Redesigning a minibinder against UPF0215 protein GCM10007108_06450

The starting design was a 65-residue minibinder directed at UPF0215 protein GCM10007108_06450 from Thermogymnomonas acidicola. All structures and binding outcomes described here were computed, and none was measured in an experiment.

Target sequence: MLKSGSRVIGIDDAPFRRGVDRKTHIVGVMSRLSGYVEKVFVGEVTVDGDDSTERISDIVSSAGNVLAVLTDGVTFGGLNVCDIRKVAEATGVPVISFVDHMPDVERMAEAIQKHTVRPEGKIGILRALTTHRVEVDGHAAFLNIEGTDLDTAREIIRASTIRGHTPEPLRLAHLIAGALKNGVSRGRP

Starting binder: MSELEKFLEEFLKKLRKANPDLDDRTIAFAYGAFWNIYTEGEEFIIVEVDDEIIEKVRKLLKKRR

Predicted complex (target, then binder):
Amino acid sequence: MLKSGSRVIGIDDAPFRRGVDRKTHIVGVMSRLSGYVEKVFVGEVTVDGDDSTERISDIVSSAGNVLAVLTDGVTFGGLNVCDIRKVAEATGVPVISFVDHMPDVERMAEAIQKHTVRPEGKIGILRALTTHRVEVDGHAAFLNIEGTDLDTAREIIRASTIRGHTPEPLRLAHLIAGALKNGVSRGRP
Amino acid sequence: MSELEKFLEEFLKKLRKANPDLDDRTIAFAYGAFWNIYTEGEEFIIVEVDDEIIEKVRKLLKKRR
């Protein structure tokens, strides 16, 4: 049974210009299931790099007691693949990757092979994922899950979804990350 | 008013206009994130808000000019 005071973190990366930006932000939003935001975290990842696993683990460890980490897919800053199993192991917190379309793992693997320095580890992570298609309030979602079971993950997604079909902390992380990119770019002379 | 404060005021008004469903608390977190990135340049930032910060944001959002 999920209590309304339980907290979750939603994590998303900021947009970036390929070939121009070397780094981009990631944003974590910690909120109660009700949508009440308690903290926001901002970190950086290397575009097409290897550091998202560690950066996301740092955010989760800094948050304290949370029910789960919700991520916008498993890539953060382009072809920078987060090993959600390692995040769950390092932090002791379940990780639920959430997207609204079935990932095309082999297309991603092809891009990684062509465009990254150390593709083998990234491709290995992607191919090891199990993607669960679930229905949440009549809408399909595609989950990768570590540290909990499918029924619990589905209930966390349902309980944290307030507006539309995206869990609120993910929706807010997306909005804040997008706003940071636009503001930072505009604010430079 | 400083150049940064004017820029942040404009930023917050645009954020609110594009996202009319966001409450003042959420906008205050966006403000805090922006402020820390601009002034601190830290690679890792934790943003918290209290009632004083939320009220400051409300006042900035009320200013038209």

The binder's first two helices lay along the target's helical surface around L172, L175, A179 and L180. Its strand paired with a target strand, I45 and V47 making backbone hydrogen bonds to target V42 and V40. Binder F29 covered target V37 to V40, R25 held target Y36 and V37, and D21 formed salt bridges with target R163 and R171. Each candidate was built on the template, the best design up to that point, and compared with it.

1. The mutations E10K and T26V improved predicted binding, and this candidate became the template. V26 rested on target L172 as threonine had, and exchanging a hydroxyl for a methyl plausibly suited that nonpolar neighbor. K10 put a positive charge near target R186, hardly an obvious benefit. Binder L22 gained contact with target L175, while D21 lost its salt bridge to target R163. Neither mutation was tested alone.

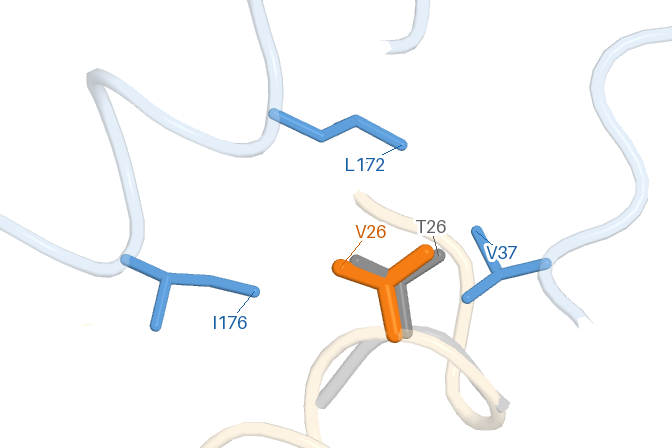
T26V beside target V37, L172 and I176, with the old side chain gray, the new one orange and target residues blue. These views use one predicted model apiece and draw its polar contacts as dashes; the text follows the consensus of the predictions, so the two can differ.

2. The sequence containing K10R, R25Y, Y38H and E43N was predicted to bind more loosely. Y25 kept the hydrogen bond to the backbone of target V37 but lost the one to target Y36, a possible cost. H38 lay against target V184 rather than R188, R10 found no steady partner, and N43 only grazed the target strand.

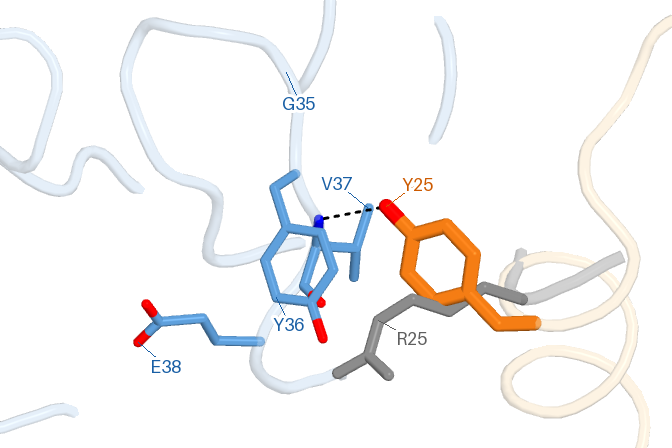
R25Y beside target G35, Y36, V37 and E38.

3. Compared with the template, the binder carrying R25K, V26W, F29M and I45M showed a large loss of predicted affinity. It could not be placed reliably, so its contacts were unknown. Tryptophan may have been too bulky for valine's place against target L172, and lysine offers fewer hydrogen-bonding options than arginine.

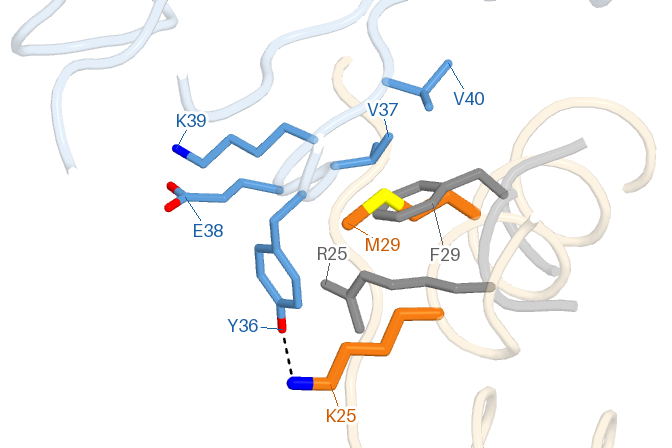
F29M and R25K with target Y36 to V40.

4. With R25L, F29W, I46F and V47W, predicted binding worsened sharply, and again no dependable arrangement emerged. Leucine could not supply arginine's side-chain hydrogen bonds. The other mutations all added bulk along target V37 to F41, which may have obstructed strand pairing.

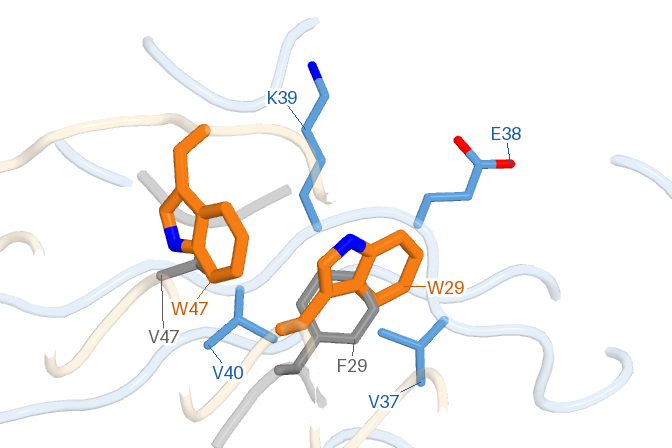
F29W and V47W with target V37 to V40.

5. The candidate containing L22F, F29Y, I37V and F44Y was expected to bind far more weakly. Yet Y29 added a hydrogen bond to the backbone of target E38, Y44 added one to target S62, and F22 reached target L172. The shorter V37 of the binder largely withdrew from target H25, V42 and L180. Poorer filling of that patch may have outweighed the additions.

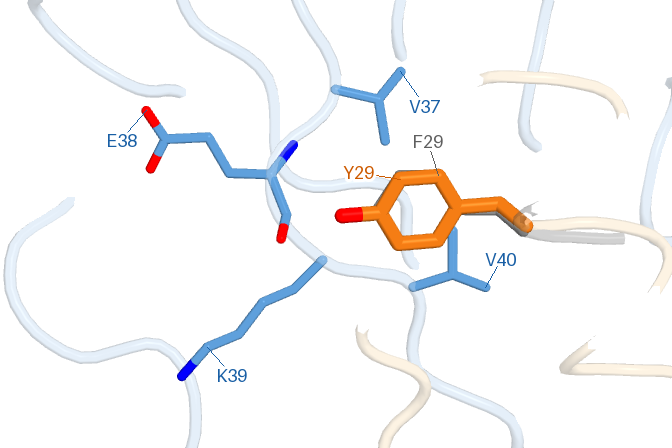
F29Y beside target V37 to V40.

6. The binder carrying A30G, A33G, Y38R and I45V lost much of its predicted affinity and had no trustworthy placement. The glycines removed methyl groups facing target I176 and L180 and may have loosened the second helix. Arginine also introduced positive charge where Y38 had leaned on target R188.

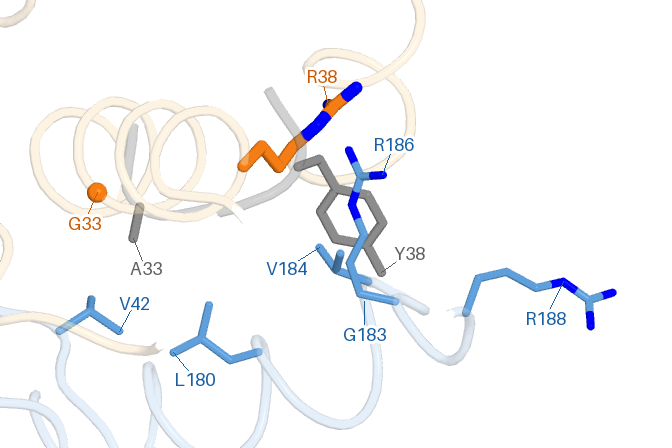
Y38R and A33G with target V42, L180, G183, V184, R186 and R188.

7. L15R, R25K, F34L and E43Y made predicted binding much worse, leaving the complex uncertain. Arginine put a charge where L15 had met the nonpolar target L175, and leucine shrank the side chain that had covered target L180 and G183. These costs could not be separated from those of the other mutations.

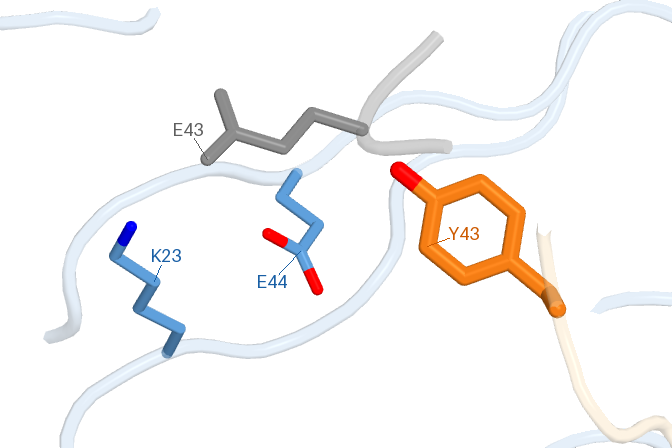
E43Y near target K23 and E44, with the candidate laid onto the earlier design's pose.

8. The sequence containing K14R and I46A bound far more loosely in the prediction. R14 made no lasting contact, whereas lysine had sat near the like charge of target R186. A46 still touched target F41, so the contacts alone did not explain the drop. Alanine's smaller surface and weaker preference for strands offer a possible reason.

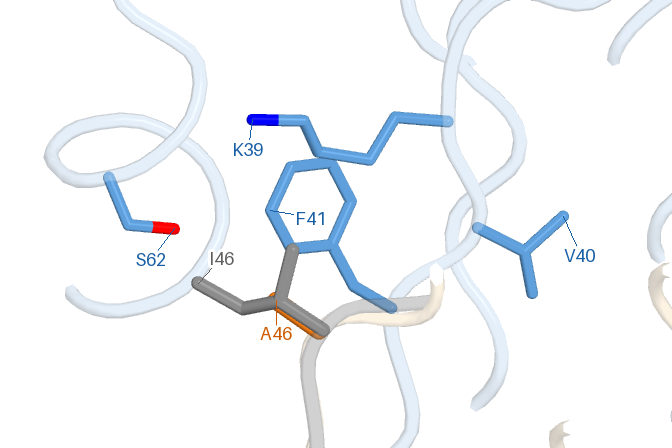
I46A beside target K39, V40, F41 and S62.

9. Relative to the template, N19K and L22T brought a loss of predicted affinity. K19 still lay on target L175, but the smaller, more polar T22 scarcely reached it. Less cover for that leucine was a plausible cause, as was the added lysine in a loop near the target's arginines.

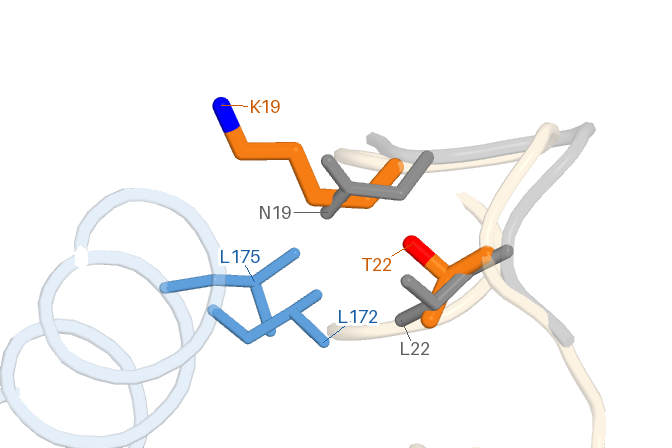
L22T and N19K beside target L172 and L175.

10. With F7V, K14L, I37T and I46L, modelled binding declined. V7 lost target P189 and only brushed G183, L14 had no steady partner, and L46 stayed on target F41. T37 drew back from target H25, V42 and L180, as valine had, while binder A33 and F34 also left target L180. Thinner packing around that leucine may have contributed.

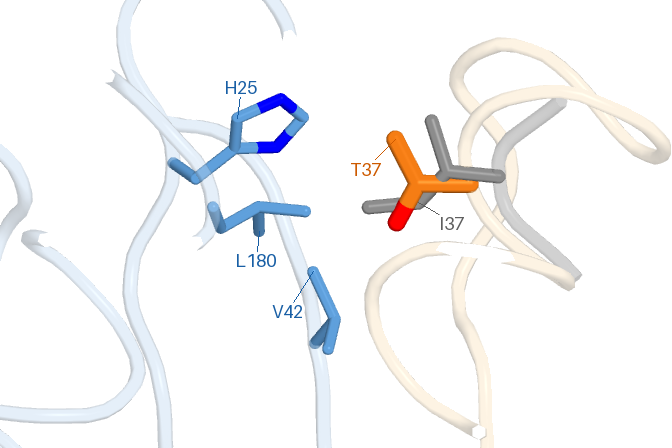
I37T beside target H25, V42 and L180.

11. The candidate containing R25Y and V47Y was predicted to bind much more loosely, with no settled position on the target. Y25 had been accommodated in candidate 2, so suspicion fell mainly on Y47. Like tryptophan earlier, it put a large ring where valine had paired with and rested against target V40.

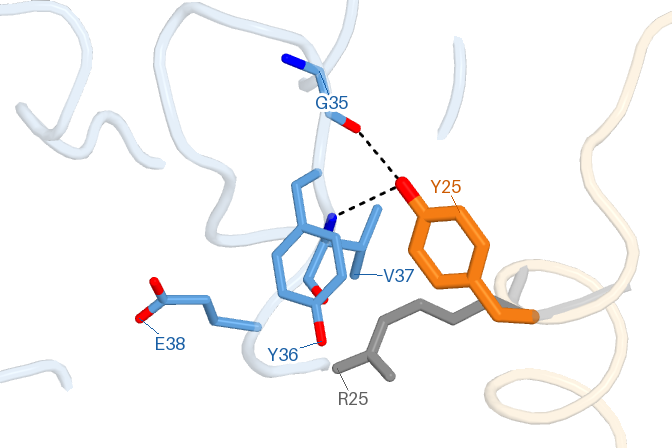
R25Y with target G35 to E38.

12. The binder carrying F11Y, F29H, Y38M and F44V showed a steep fall in expected affinity. Y11 moved off target A179 and hydrogen-bonded to target R186, and H29 bonded to the backbone of target E38. M38 shifted to target G187, while V44 kept target I59 but lost S62. As in candidate 5, new hydrogen bonds apparently failed to offset other changes.

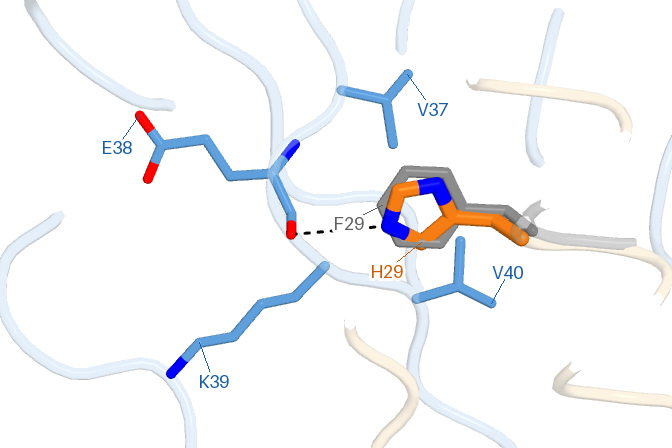
F29H beside target V37 to V40.

13. L4R and N19D worsened predicted binding. R4 gave up leucine's faint contact with target P189. D19 formed salt bridges with target R163 and R171, but both it and binder L22 lost contact with target L175. Exposed charge pairs may have been a poor exchange for that packing.

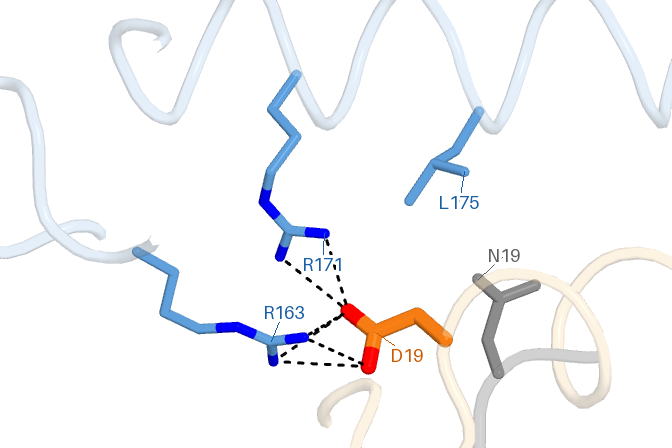
N19D beside target R163, R171 and L175.

14. The sequence containing F7W, F11H, L15E and A30V bound with about the same predicted strength, and the template was kept. W7 hydrogen-bonded to the backbone of target G187, and V30 sat more fully on target I176. H11 left target A179 for R186, while E15 left target L175 to bond with N182 and R186. Gains and losses may have cancelled.

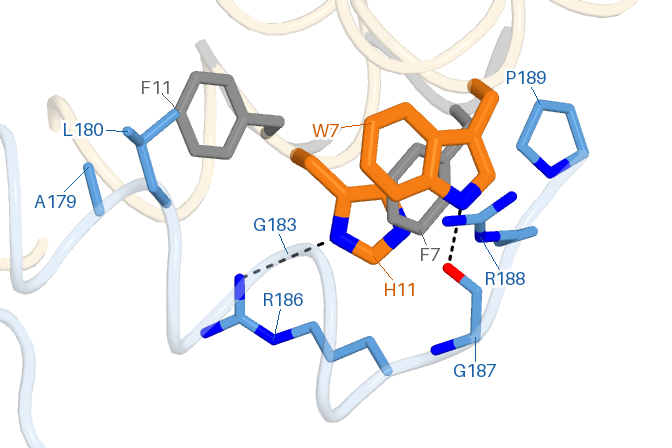
F7W and F11H with target A179, L180, G183 and R186 to P189.

15. The binder carrying F11M, L15M, F29G and E48K gained predicted affinity and became the template. M15 reached target I176 as well as L175, and D21 regained its salt bridge to target R163. However, M11 only skimmed target A179, G29 surrendered most of phenylalanine's contacts, and K48 lost the salt bridge to target K39. Removing the ring at position 29 may have let the binder settle closer, though no mutation was isolated.

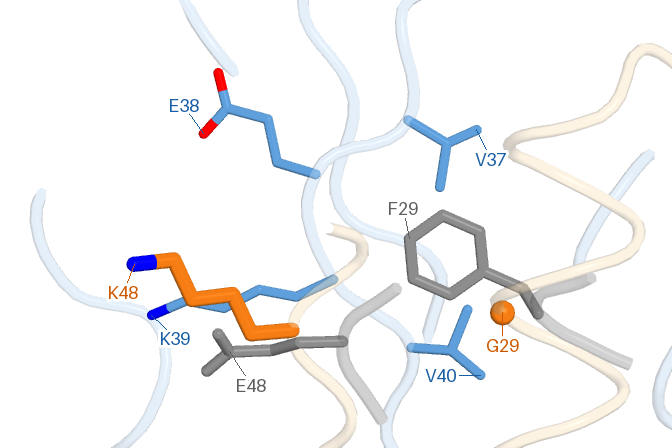
F29G and E48K beside target V37 to V40.

Candidate 15 was the best design overall, combining E10K, F11M, L15M, T26V, F29G and E48K. It was predicted to bind far better than the starting design, with a confidently modelled interface in which strand pairing extended to binder V49 and target E38.

Final binder: MSELEKFLEKMLKKMRKANPDLDDRVIAGAYGAFWNIYTEGEEFIIVKVDDEIIEKVRKLLKKRR

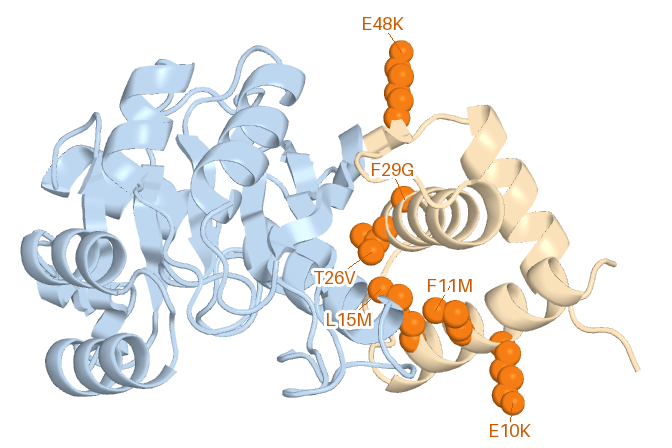
The final complex, with the target pale blue, the binder pale orange and side chains that differ from the start as orange spheres.

For this target, the predictions favor nonpolar cover of L172, L175, I176, A179 and L180, supplied by binder M15, L22, V26, A30 and F34. They also favor backbone pairing with target E38, V40 and V42 through binder V49, V47 and I45, with branched I46 on target F41 and aromatic F44 on target I59 and S62. Position 37 appears to need a hydrophobic side chain as long as isoleucine. The favored polar anchors are R25 at target Y36 and V37, and D21 at target R163 and R171. Position 29 needs no large side chain, at least alongside the other final mutations.

Because mutations always came in groups, the cautions remain inferences. The predictions disfavor large rings at positions 26 and 47, smaller side chains at 22 and 37, alanine at 46, and replacement of R25. Extra hydrogen bonds or salt bridges did not by themselves signal stronger predicted binding.